# Nanobody substitutions at the surface of a DUF2202 protein

The surface that the nanobody covers is largely helical, with a few adjoining loop residues, and mixes acidic, neutral polar and nonpolar side chains. It belongs to a DUF2202 domain-containing protein from Gemmatimonadota, and the sequence used may represent a single domain.

Target sequence: MACGADEGPVAPTVTDTELAGILLAAIQDEYHAEAVYEGVLDDFGQVLPFANIVNAEIRHSTAIARLYENRGWDVPLNEWTPVDVPHFRTIVQACAVGVEGELANIALYDDLLAGVTLPLDVLQVFSTNRAASLEHHLPAFERCSEGVWTSG

Starting nanobody (VHH, 126 residues): QVQLQESGGGLVMTGGSLRLSCAVSGRTNIIRSMAWFRQAPGKEREFVSGMRWSSGSTYSADSVKDRFTISRDKTKNTVYLQMNSLKPEDTAVYYCAAALLVLTEGDTSDDFFDYWGQGTQVTVSS

Predicted starting complex, target first:
């Protein structure tokens, strides 16, 4: 019987310890972005794009939290507070920092995706989160940093 | 995973005051926003007042913003609605609601909120 004897090479899987560290890096970055963007809303009101993107960051961290839960692991808490994050004098300054934060988030996911062979559920979540930052958040903050924003 | 229990409802005369409480239990660390809604008989449920949990920032419907105040006690995981200058039009079942997302000005529909209490009756007599 040919099928039972043909065991091709098994790709190395990331260890639980390595994966926990990878998930922690990702979820902490999403938590930090959430805290920064909520701080902008507290300081300036319902300013776009921050009003939309803060909830996208919560959706991103929630998706990562599910990866922990699927494995029976405790989900790290979001411990950032309004006093722990930078505050800005102007909306344009905040948007420029948003650009830098989204670029750093995209680079983080690139690093995490390139390191080891990851489980498919992790790959899907990371790829989806990275795409939102690259295709939606970054362009929105770039427009805002050039002076194109609206108050809510 | 999150349970909400309202209390403090009752009968009050026009011009009177009432304070509602909402006790929050379970996985409270995932909650980012709290709100009060109300529903009079035969009407749709409507947003009354809401707040962002971490900052305490609030938003209230225009019809109540001069008379009703939402507040919280983080140590007790409790949200309050102080209702002053009550009118017969305020007669309704009042619901506490919680959301996993940060409340913004446009997010006053039922669909934004993930968890709901059973409601407490407020009756304002003339």
């Amino acid at each position: 019987m040919a099928c039972g004897a043909d065991e091709g090479p098994v790709a190395p899987t990331v260890t639980d310890t390595e994966l926990a560290g990878i998930l922690l890096a990702a979820i902490q970055d999403e938590y930090h972005a959430e805290a920064v963007y909520e701080g902008v809303l507290d300081d300036f009101g319902q300013v776009l794009p921050f009003a939309n993107i803060v909830n996208a960051e919560i959706r991103h961290s929630t998706a990562i939290a599910r990866l922990y839960e699927n494995r029976g692991w405790d989900v790290p808490l979001n411990e950032w507070t309004p006093v722990d994050v930078p505050h800005f004098r102007t909306i344009v300054q905040a948007c420029a920092v948003g650009v830098e934060g989204e670029l750093a988030n995209i680079a983080l996911y690139d690093d995490l995706l390139a390191g080891v062979t990851l489980p498919l559920d992790v790959l899907q979540v990371f790829s989806t989160n990275r795409a939102a930052s690259l295709e939606h958040h970054l362009p929105a903050f770039e427009r805002c940093s050039e002076g194109v924003w609206t108050s809510g | 995973q999150v349970q909400l229990q309202e209390s403090g409802g009752g009968l009050v005369m026009t011009g009177g005051s009432l304070r509602l409480s909402c006790a929050v239990s379970g996985r409270t660390n995932i909650i980012r926003s709290m709100a009060w809604f109300r529903q009079a008989p035969g009407k749709e449920r409507e947003f009354v007042s809401g707040m962002r949990w971490s900052s305490g920032s609030t938003y209230s419907a225009d019809s109540v913003k001069d008379r009703f105040t939402i507040s919280r006690d983080k140590t007790k995981n409790t949200v309050y609605l102080q209702m002053n200058s009550l009118k017969p039009e305020d007669t309704a079942v009042y619901y506490c609601a919680a959301a996993l997302l940060v409340l913004t000005e446009g997010d006053t529909s039922d669909d934004f909120f993930d968890y709901w209490g059973q409601g407490t009756q407020v009756t304002v007599s003339s």

All structures and binding effects here are computed estimates that await experimental confirmation. Numbering runs sequentially along each chain rather than following an antibody scheme. Each variant carries one substitution and is compared with the incumbent, the best design so far.

## Contacts along the target's helices

In terms of predicted binding, S to A at position 57 is neither a gain nor a loss relative to the starting design. In the binder's CDR2, S57 hydrogen-bonds to target D42, whereas alanine lacks the hydroxyl and makes no lasting contact. The bond appears dispensable, perhaps because binder R52 and S55 also engage D42. Serine is retained.

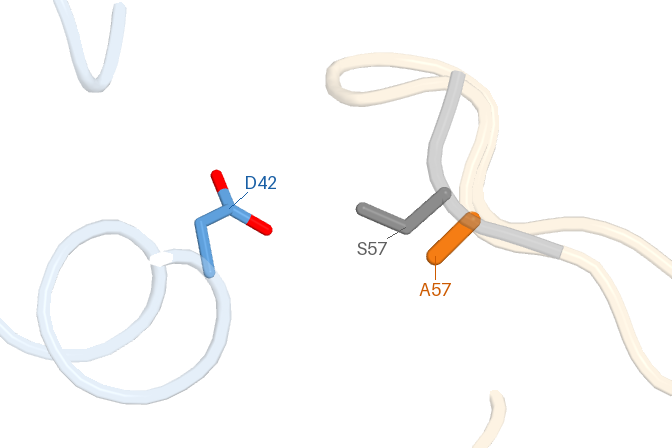
S to A at binder position 57 beside target D42, with the old side chain gray, the new one orange and target residues blue. Dashes in these pictures mark polar contacts in a single prediction; the text goes by what most predictions agree on, which may be fewer bonds.

The calculations indicate that R to F at position 32 strongly disfavors complex formation. R32, in CDR1, forms a salt bridge with target E34 and rests against target I58. With phenylalanine, no reliable binding arrangement emerges. An aromatic ring offers nonpolar surface but cannot pair with a carboxylate, so the lost charge is a plausible cause.

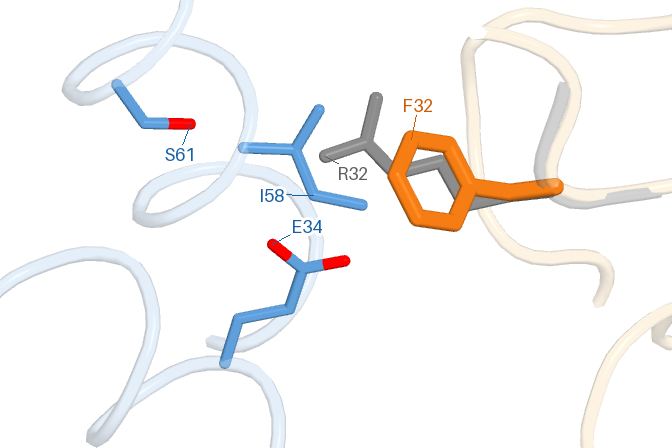
R to F at position 32, overlaid on the earlier design's pose, with target E34, I58 and S61.

The substitution of L to T at position 101 is predicted to be severely destabilizing for binding. L101, in CDR3, lies against target N55 and I58, and the threonine variant cannot be placed on the target with confidence. Threonine is shorter and more polar, and probably covers this stretch of helix less well.

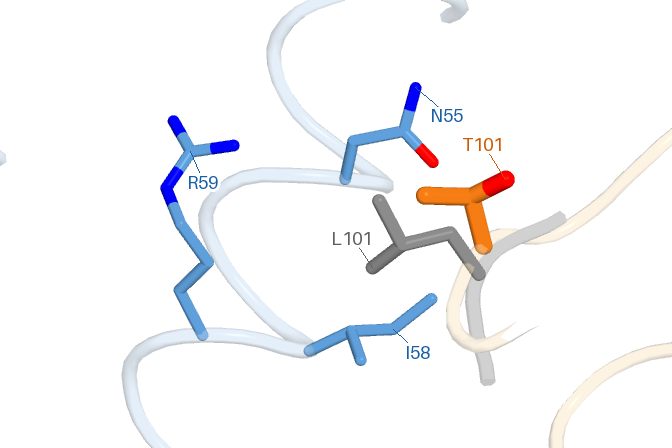
L to T at position 101, with target N55, I58 and R59.

## The rim of the site

With E to H at position 105, the modelled interaction keeps about the strength of the incumbent. E105, in CDR3, touches target Q46 and hydrogen-bonds to it through the backbone. Histidine keeps the touch but loses the bond, while binder S54 gains a hydrogen bond to target E38. These changes may offset each other, and the glutamate's charge seems unnecessary. The incumbent is unchanged.

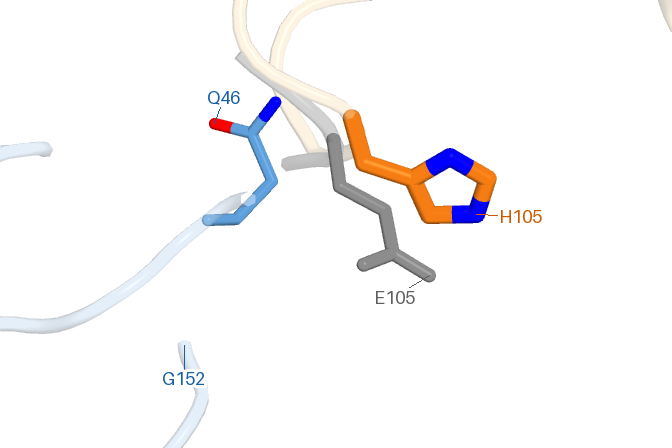
E to H at position 105, with target Q46 and G152.

For predicted binding, S to V at position 54 is a large step backward. S54, in CDR2, only grazes target E38, yet the valine variant has no dependable pose. So light a contact does not explain the loss, although a branched, nonpolar side chain might crowd the loop or sit poorly beside the carboxylate.

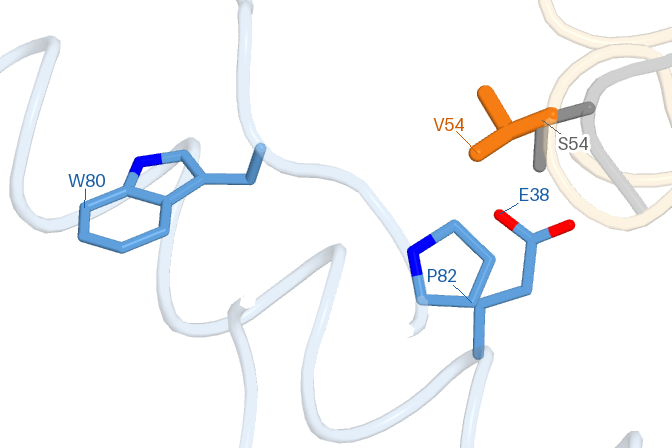
S to V at position 54, with target E38, W80 and P82.

According to the calculations, N to D at position 29 favors complex formation. This CDR1 residue lies against target L77 both before and after the substitution, which adds a negative charge with little change in shape. Binder S54 gains a hydrogen bond to target E38, but the same bond appears in the H105 variant without net benefit, so the contacts leave the gain largely unexplained. The D29 variant becomes the incumbent.

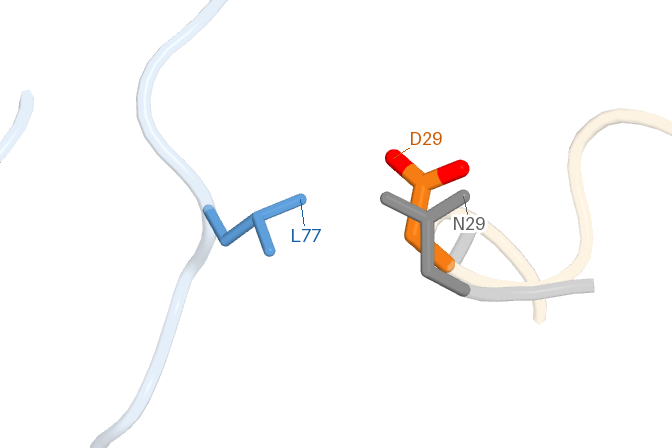
N to D at position 29, with target L77.

## The CDR3 loop

The computed verdict on L to N at position 101 is that it greatly destabilizes binding. In the incumbent, L101 contacts target N55, I58 and R59, while the asparagine variant yields no trustworthy complex. Asparagine is close to leucine in size, which suggests that nonpolar character matters here as well as bulk.

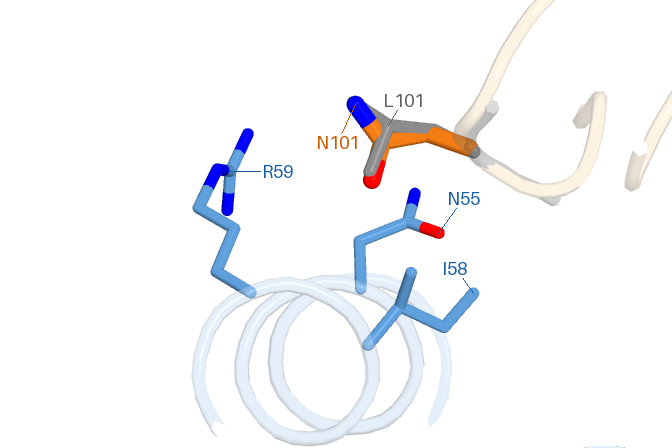
L to N at position 101, overlaid on the earlier design's pose, with target N55, I58 and R59.

The variant with D to E at position 110 is expected to bind about as strongly as the incumbent. Neither acid makes a persistent target contact from this CDR3 position. Elsewhere, binder Y59 gains a hydrogen bond to target Q46 as the backbone of binder E105 loses one, which may be an even exchange. Aspartate stays.

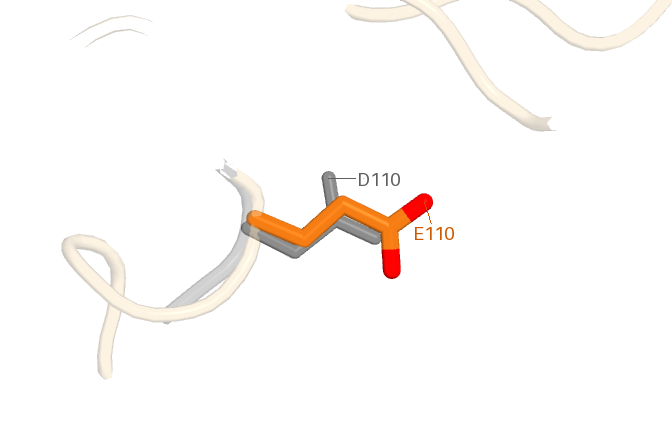
D to E at position 110, with no target residue near enough to be drawn.

## The acidic patch and its neighbors

In terms of modelled binding, R to N at position 52 falls far behind the incumbent. R52, in CDR2, forms salt bridges with both E38 and D42 of the target, and no convincing pose is found with asparagine. A short, neutral amide presumably lacks the reach and charge to serve two carboxylates one helical turn apart.

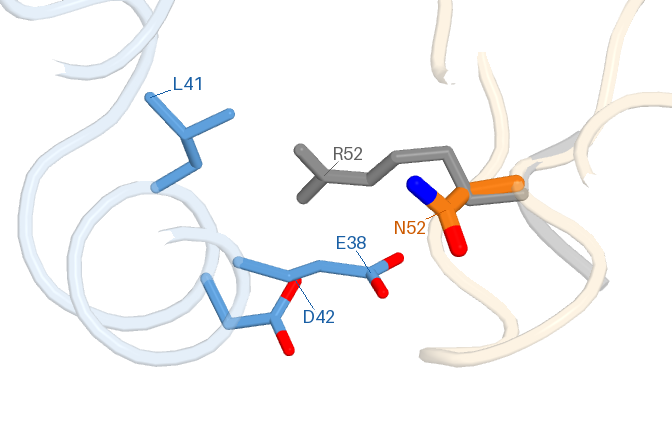
R to N at position 52, overlaid on the earlier design's pose, with target E38, L41 and D42.

The calculations show R to Y at position 52 weighing heavily against complex formation. The salt bridges to target E38 and D42 are again impossible, and the variant's placement is uncertain. Tyrosine is large and can donate a hydrogen bond, but these properties apparently do not replace a flexible, positively charged side chain.

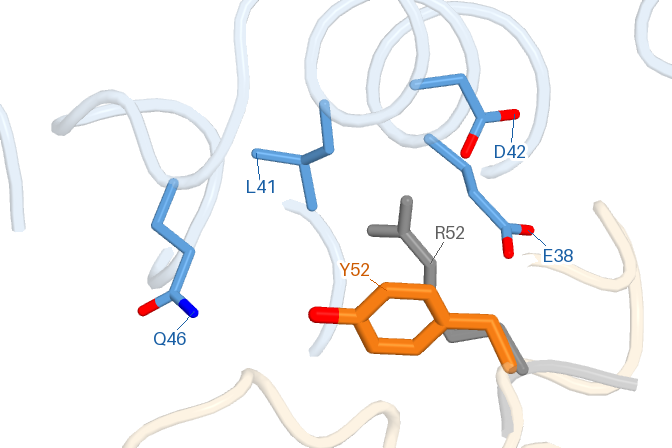
R to Y at position 52, overlaid on the earlier design's pose, with target E38, L41, D42 and Q46.

The substitution of V to L at position 102 is predicted to stabilize binding. Both residues sit against target E38 and V54 and make a backbone hydrogen bond from CDR3 to target N55. Binder R32 now also presses against target E34, and binder S55 takes over from S54 in hydrogen-bonding to E38. The longer leucine may fill the space better and settle the neighboring loops. It is carried forward with D29.

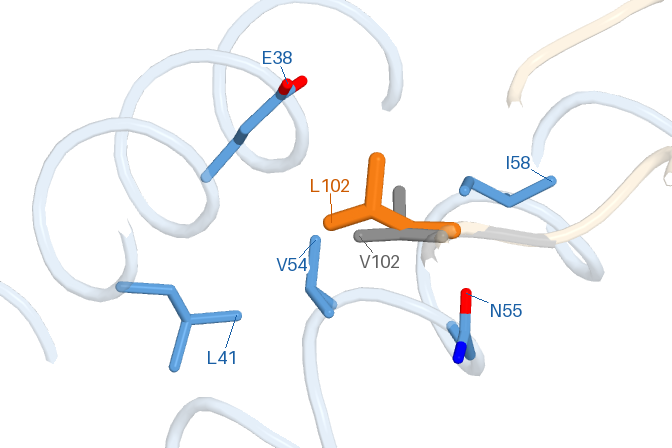
V to L at position 102, with target E38, L41, V54, N55 and I58.

With R to I at position 32, the modelled interaction loses much of its strength. R32 lies along target E34 and I58 and pairs with the E34 carboxylate, whereas isoleucine gives no credible bound arrangement. Since an aliphatic and an aromatic replacement fare alike, nonpolar contact alone seems insufficient here.

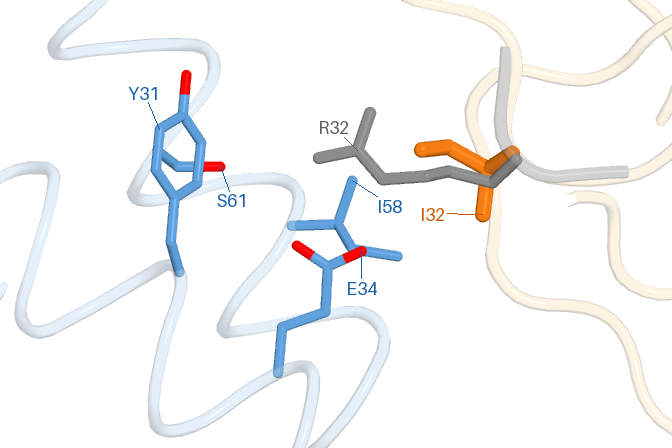
R to I at position 32, overlaid on the earlier design's pose, with target Y31, E34, I58 and S61.

For predicted binding, R to S at position 52 is a major setback. In the current incumbent, R52 leans on target E38 and forms a salt bridge with D42, while serine only hydrogen-bonds to E38. Binder S54 gains a bond to E38 and L102 reaches target I58, but binder S57 loses its bond to D42, and binder T104 and E105 lose theirs to Q46. The arginine thus appears to support contacts in CDR2 and CDR3 beyond its own.

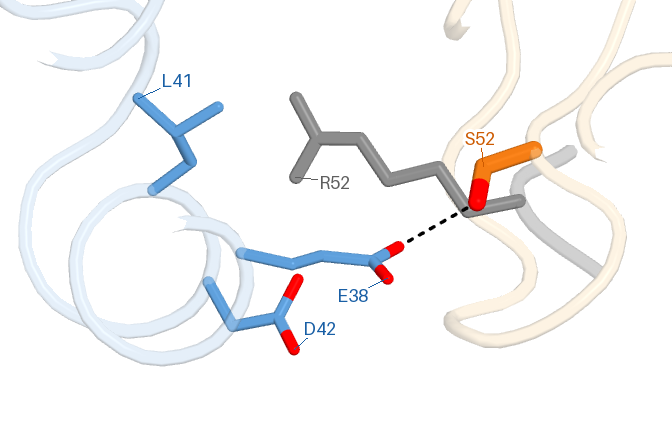
R to S at position 52, with target E38, L41 and D42.

## CDR3 near target I58

The calculations indicate that L to T at position 100 promotes complex formation. Leucine and threonine each make only marginal contact with target I58, and the one new contact is between binder S54 and target P82. Direct contacts therefore do not account for the gain, which may reflect a change in how CDR3 sits. T100 joins D29 and L102 in the incumbent.

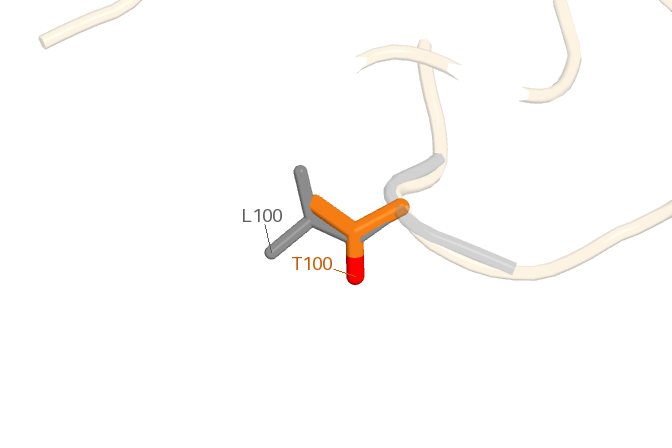
L to T at position 100, with no target residue close enough to be shown.

The computed verdict on L to E at position 101 is a large destabilization of binding. Leucine's contacts with target N55, I58 and R59 give way to a complex that cannot be modelled with confidence. Glutamate could in principle pair with R59, but, as with threonine and asparagine, a polar group seems a poor match for the surface around I58.

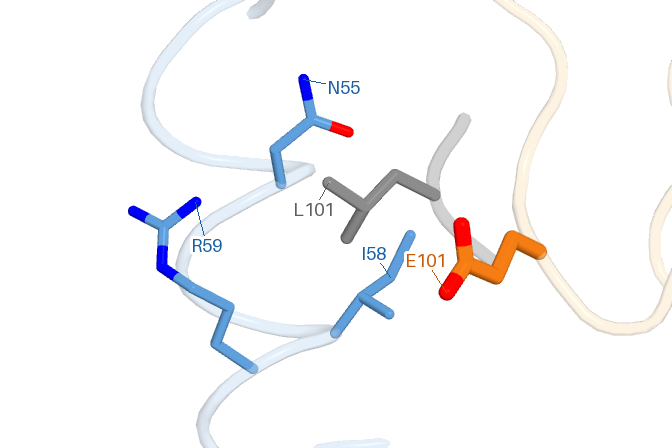
L to E at position 101, with target N55, I58 and R59.

## The resulting interface

The best design combines N to D at position 29, L to T at position 100 and V to L at position 102. It is predicted to bind far better than the starting nanobody, and its interface is modelled with confidence.

Final sequence: QVQLQESGGGLVMTGGSLRLSCAVSGRTDIIRSMAWFRQAPGKEREFVSGMRWSSGSTYSADSVKDRFTISRDKTKNTVYLQMNSLKPEDTAVYYCAAATLLLTEGDTSDDFFDYWGQGTQVTVSS

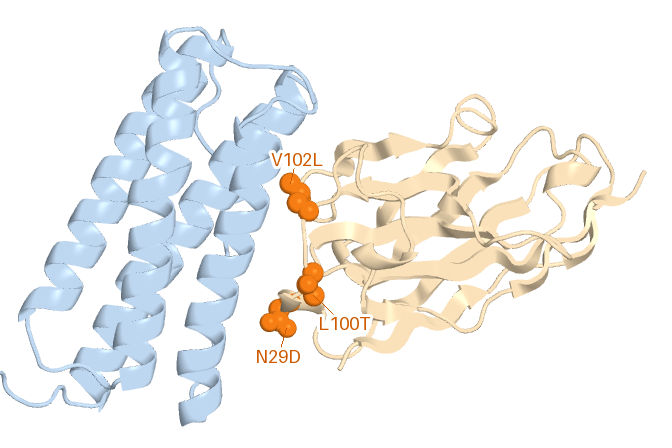
The whole final complex, with the target pale blue, the binder pale orange and the side chains that differ from the start as orange spheres.

The predictions favor a binder that meets the target's acidic residues with arginines and covers the adjacent helical surface with leucines. Binder R32 pairs with target E34, and binder R52 engages E38 and D42. Binder L101 covers target N55, I58 and R59, while L102, preferred over valine, sits against E38 and V54. Around this core, binder R27 pairs with target E69, and binder T104, E105 and G106 hydrogen-bond to Q46, although of these only position 105 is varied here.

The models also favor aspartate over asparagine at position 29 and threonine over leucine at position 100, for reasons that remain unclear, and they tolerate the substitutions tried at positions 57, 105 and 110. They argue against uncharged replacements for R32 or R52, polar or charged residues at position 101, and valine in place of the small, polar S54.